Interviewer: The target is Mini-ribonuclease 3 from Negativicoccus succinicivorans: MKFKQYLYLRDEAIERLAQGTTTEEEWDLQTYAFVGDAVYSVFVRTRLAATGIPKTRVLHDLAARLVAAKNQSAVLRTLWDTLTEEERDLCRRARNLSLHAPASATLVEYQQSTAWEALLGYCYRHDQKERLETLLQTAWPIAQEVMRHEIQSQT

The starting minibinder is: NSDDDEDERRFRRILIYALMRQIREHHAKGNSAVVRALAILLVRLVREGAQDLAPEVAALIKSL

Designer: All structures here, and all verdicts on whether binding rises, falls or holds, are computed rather than measured.

Interviewer: Does the binder with H26→Q hold the target more tightly than the starting design?

Designer: No, it is predicted to bind about as tightly. On the binder's first helix, H26 rests against target Q137, which glutamine only grazes. The start remains our reference, the best design so far.

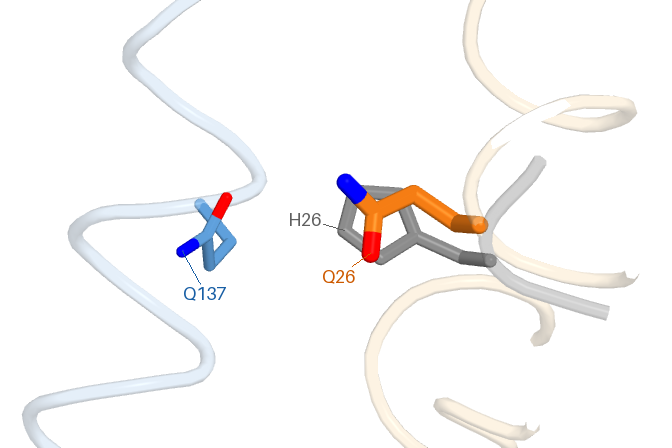
H26→Q beside target Q137, with the old side chain gray, the new one orange and the target residue blue. Here and below, any dashes link polar atoms that lie close in one sampled model; the discussion ignores those that don't recur across predictions.

Interviewer: What consequence do Q22→S and L38→Q have together?

Designer: Predicted binding becomes stronger, and this variant becomes the reference. On the second helix, L38 only brushes target T138, whereas Q38 lies against it and hydrogen-bonds to the backbone of target Q137. On the first helix, S22 largely gives up contact with target P141. The new bond plausibly helps, but neither change is tested alone.

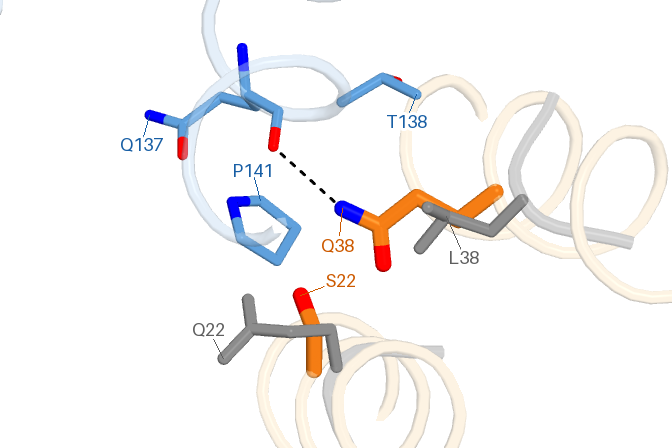
L38→Q and Q22→S with target Q137, T138 and P141.

Interviewer: With L41→T, does the binder become less sticky toward the target?

Designer: No, it is predicted to be stickier, so T41 joins the reference. Leucine on the second helix touches target T78, T82 and I142, and threonine keeps only T78. However, binder L15, S22 and A33 settle against target E145, P141 and T134, respectively. Perhaps the smaller residue lets both helices seat better.

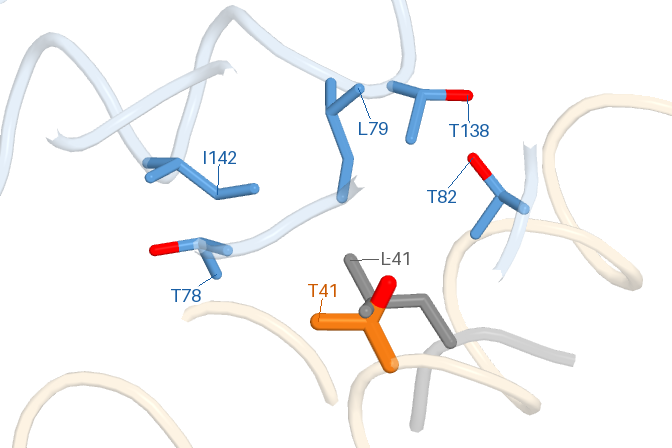
L41→T with target T78, T82 and I142.

Interviewer: Suppose D7→T and R44→E are present. Is this a poorer binder?

Designer: Yes, a far poorer one in the prediction. Binder D7 loses its hydrogen bond to target H149. Binder R44 bonds to the backbone of target T78 and forms a salt bridge with target D81, while glutamate puts like charges together. Repulsion probably contributes, though the changes aren't separated.

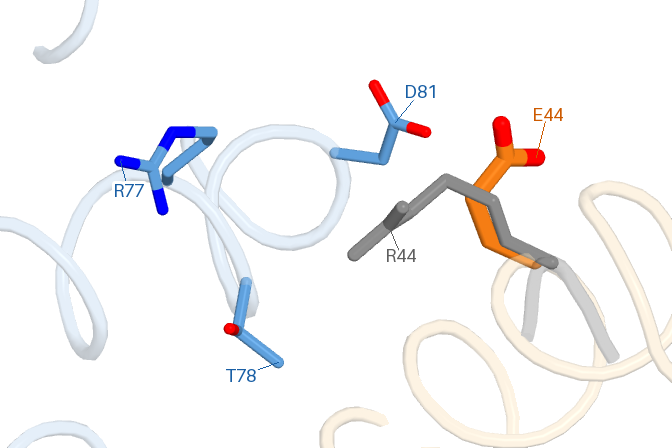
R44→E with target R77, T78 and D81.

Interviewer: Gain, loss or no change from D7→P with Q38→K?

Designer: A large predicted loss. In the reference, these positions hydrogen-bond to target H149 and the backbone of target Q137 and T138. The variant cannot be placed reliably, so its contacts are unknown. Proline can disturb a helix, and lysine may fit poorly where glutamine sits.

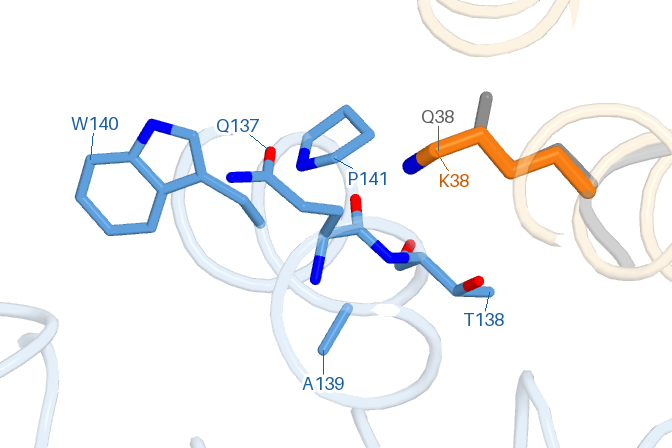
Q38→K, laid onto the reference's pose, near target Q137, T138 and P141.

Interviewer: Is the variant with Q38→N and I40→Y worse at binding than the reference?

Designer: Yes, it is predicted to be worse. Tyrosine keeps isoleucine's contacts with target D81 and T82. Asparagine loses glutamine's bonds to the target backbone, which suggests its amide is too short to reach, although tyrosine could share the blame.

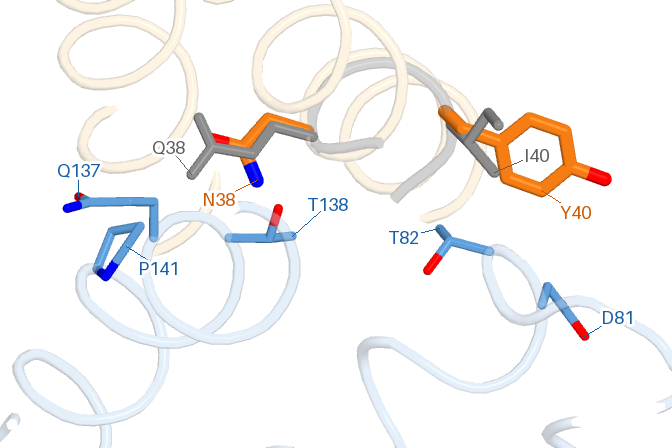
Q38→N and I40→Y with target D81, T82, Q137 and T138.

Interviewer: Does the S32→T variant bind more tightly than the reference?

Designer: No, modelled binding is about as tight. Neither side chain makes lasting contact with the target from this spot on the second helix. The reference keeps serine.

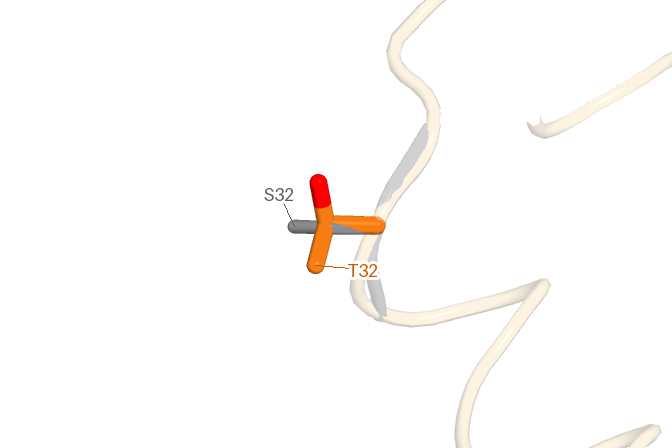
S32→T, with no target residue close enough to be drawn.

Interviewer: What does L19→E do to binding?

Designer: Predicted binding becomes far weaker. L19, on the binder's first helix, only skims target P141 and I142, and the variant has no dependable placement. A charge may be costly in such nonpolar surroundings, or may upset the binder's own fold.

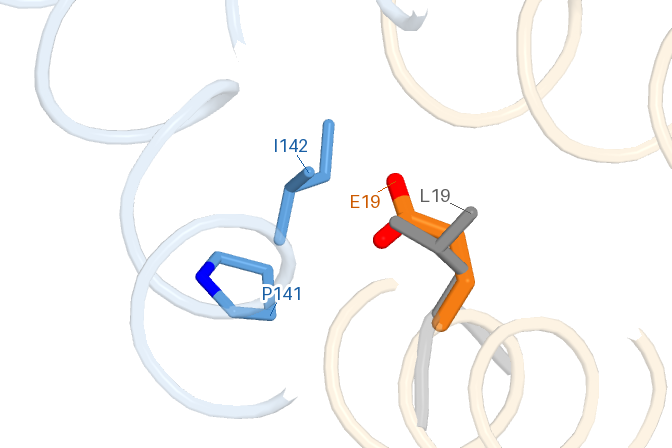
L19→E, laid onto the reference's pose, near target P141 and I142.

Interviewer: Does pairing Q38→N with I40→N make the binder less sticky?

Designer: Yes, much less sticky, as computed. Binder N38 again misses the target backbone, and N40 retains little of isoleucine's packing against target D81 and T82. The drop exceeds that of the tyrosine pairing, suggesting that position 40 benefits from a larger, more hydrophobic side chain.

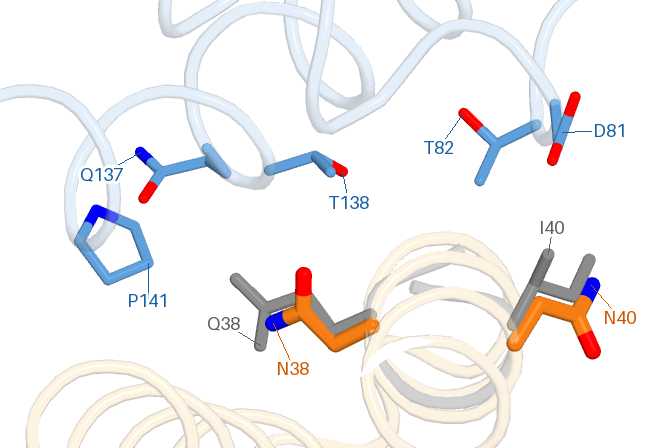
Q38→N and I40→N with target D81, T82, Q137 and T138.

Interviewer: Suppose the design carries A33→I. Does it become a poorer binder?

Designer: Yes, it is expected to be far poorer. Both side chains lie against target T134, but binder Q38 loses its bond to the backbone of target T138. The extra bulk may push the second helix out of position.

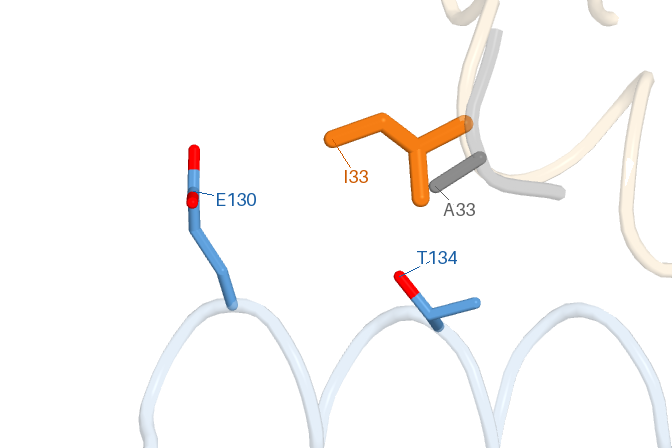
A33→I with target E130 and T134.

Interviewer: Gain, loss or no change from I14→R with L42→A?

Designer: A predicted gain, and both enter the reference. On the binder's first helix, I14 hardly reaches target E145, while the longer arginine hydrogen-bonds to target Q152. Binder position 42 has no steady target contact before or after. The new bond is a plausible cause, but its effect isn't isolated.

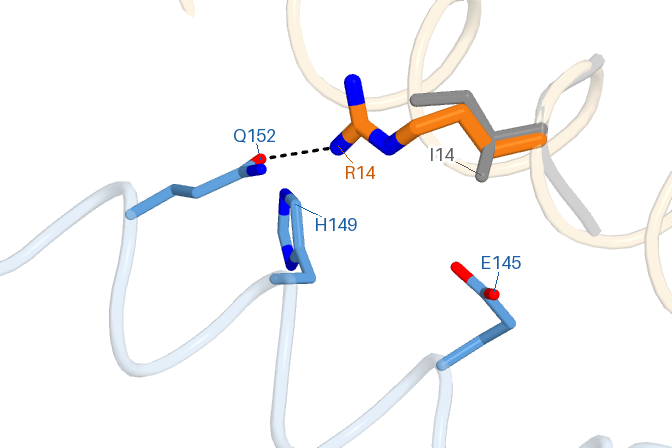
I14→R with target E145, H149 and Q152.

Interviewer: Is the R44→K variant worse at binding than this reference?

Designer: No, it is predicted to be about equivalent. Lysine exchanges arginine's bond to the target T78 backbone and salt bridge with target D81 for a bond to the target R77 backbone. That salt bridge therefore seems replaceable. R44 stays.

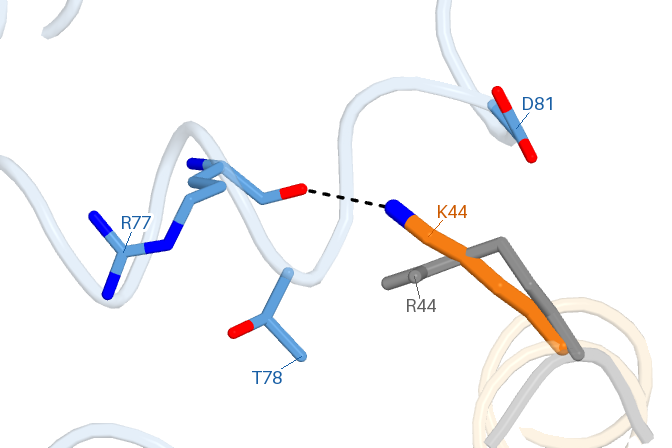
R44→K with target R77, T78 and D81.

Interviewer: How about F11→Y with L15→W: is binding tighter?

Designer: No, it is predicted to be far less tight. On the first helix, tyrosine preserves phenylalanine's contacts with target E145, V146 and H149. Tryptophan keeps target E145 but trades I142 for T78 and V146, and binder Q38 loses its bond to target T138. The large ring may distort the fit, though tyrosine isn't cleared.

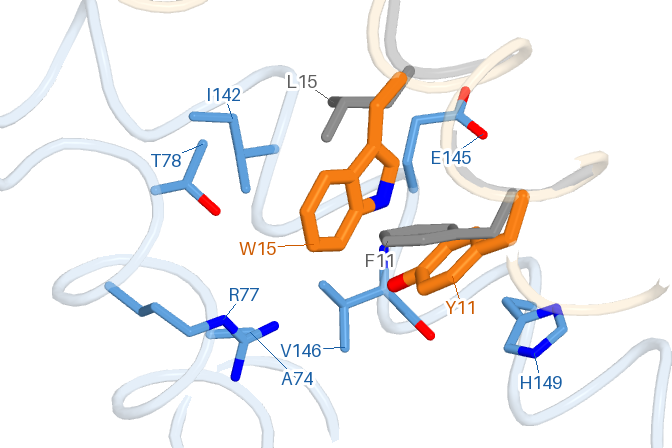
L15→W and F11→Y with target T78, I142, E145, V146 and H149.

Interviewer: What follows from D7→S together with V34→S?

Designer: Computed binding becomes weaker. Binder S7 lacks aspartate's hydrogen bond to target H149. On the second helix, V34 nestles against target T134 and Q137, which serine merely brushes. Either loss could matter.

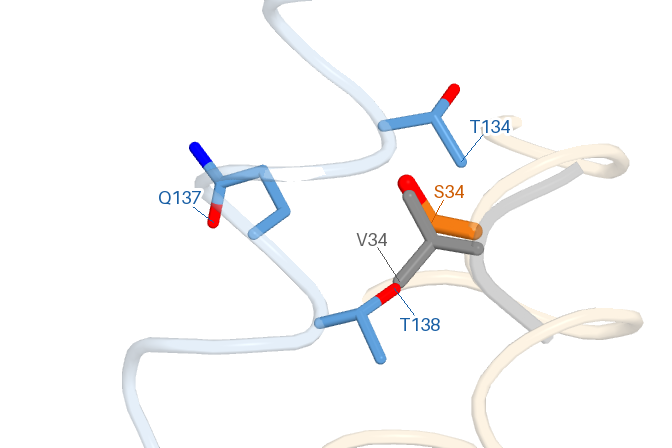
V34→S with target T134, Q137 and T138.

Interviewer: With L15→A and R44→A, is the binder less sticky?

Designer: Yes, less sticky in the prediction. Binder A15 loses target I142 and scarcely meets E145, while binder A44 loses the links to target T78 and D81. Binder D7 and F11 also give up their bond and packing with target H149. Trimming both side chains seems to loosen the wider fit.

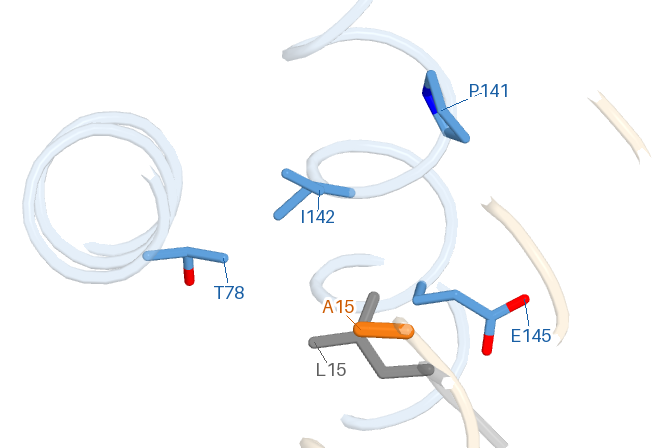
L15→A with target T78, P141, I142 and E145.

Interviewer: Suppose V34→D is present alone. Is that a poorer binder?

Designer: Yes, a far poorer one, as modelled. Aspartate keeps valine's contact with target Q137 but loses T134. Nearby, binder A33 slips off target T134, A37 off T138, and Q38 loses its T138 bond. A charge seems ill suited to this closely packed spot.

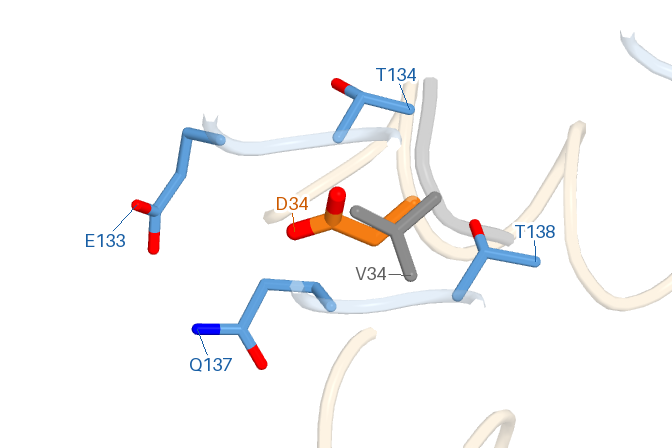
V34→D with target E133, T134, Q137 and T138.

Interviewer: Gain, loss or no change from F11→Y with L15→V?

Designer: A predicted loss. Tyrosine again retains phenylalanine's contacts, while valine touches target E145 but no longer I142. Every replacement of binder L15 loses I142, which suggests leucine has the fitting size, though each comes with another change.

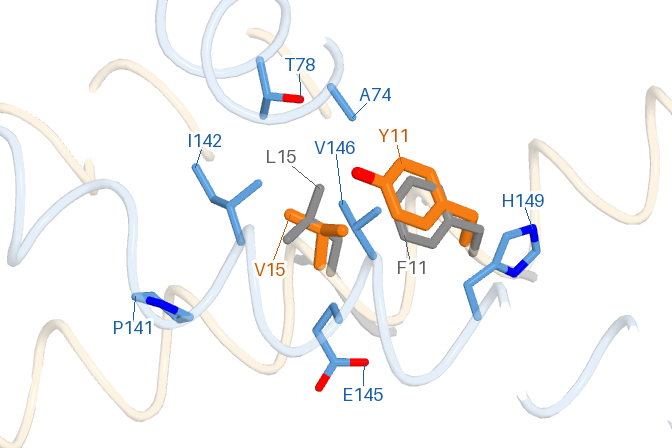
F11→Y and L15→V with target I142, E145, V146 and H149.

Interviewer: Is the variant with Q38→E and R44→Y worse than the reference?

Designer: Yes, its predicted binding is far worse. Glutamate still lies against target T138 but loses the backbone bonds, probably because it lacks glutamine's hydrogen-bond donor. Tyrosine only grazes target T78 and D81, without arginine's bond or charge. Their shares of the loss are unknown.

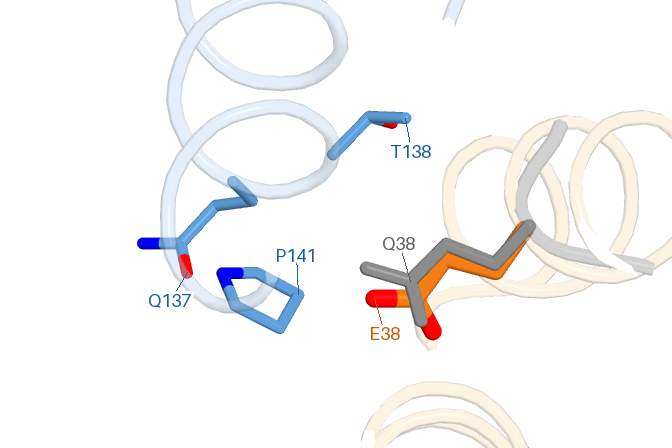
Q38→E with target Q137, T138 and P141.

Interviewer: Does the H26→L variant bind more tightly than the reference?

Designer: No, less tightly, by prediction. Leucine loses histidine's contact with target Q137, and binder A33 leaves target T134. Since glutamine is tolerated in the starting design, this position may prefer a polar side chain.

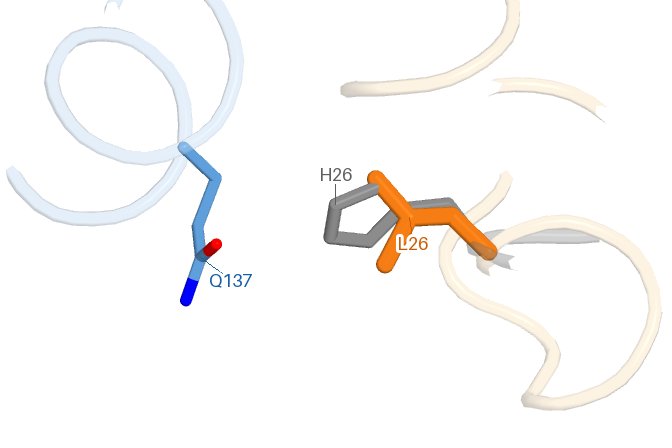
H26→L beside target Q137.

Interviewer: Which design ranks best overall?

Designer: The one carrying I14→R, Q22→S, L38→Q, L41→T and L42→A. It is predicted to bind far better than the start, with a confidently modelled interface: NSDDDEDERRFRRRLIYALMRSIREHHAKGNSAVVRAQAITAVRLVREGAQDLAPEVAALIKSL

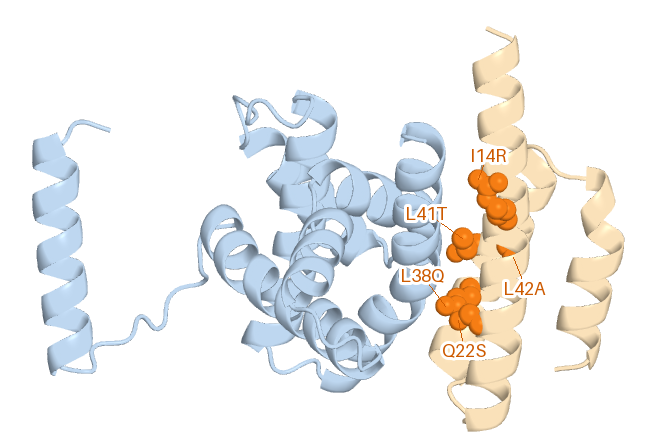
The final complex, with the target pale blue, the binder pale orange and side chains that differ from the start as orange spheres.

Interviewer: What does this target want from a binder?

Designer: On the binder's first helix, the predictions favor aromatic F11 and medium-sized, hydrophobic L15 against the target's I142, E145, V146 and H149. Binder D7 and R14 add hydrogen bonds to target H149 and Q152, with leucine at binder position 19 and a polar residue at 26.

On the second helix, they favor small A33 and nonpolar V34 against target T134, and Q38, whose amide reaches the backbone of target Q137 and T138. Hydrophobic I40, compact T41 and arginine or lysine at 44 suit the target's stretch from R77 to T82.

They disfavor negative charge at binder positions 19 and 34, bulk at 33 and leucine at 26. Less certainly, because the changes are paired, they also disfavor resizing L15, replacing D7 or Q38, and removing the positive charge at 44.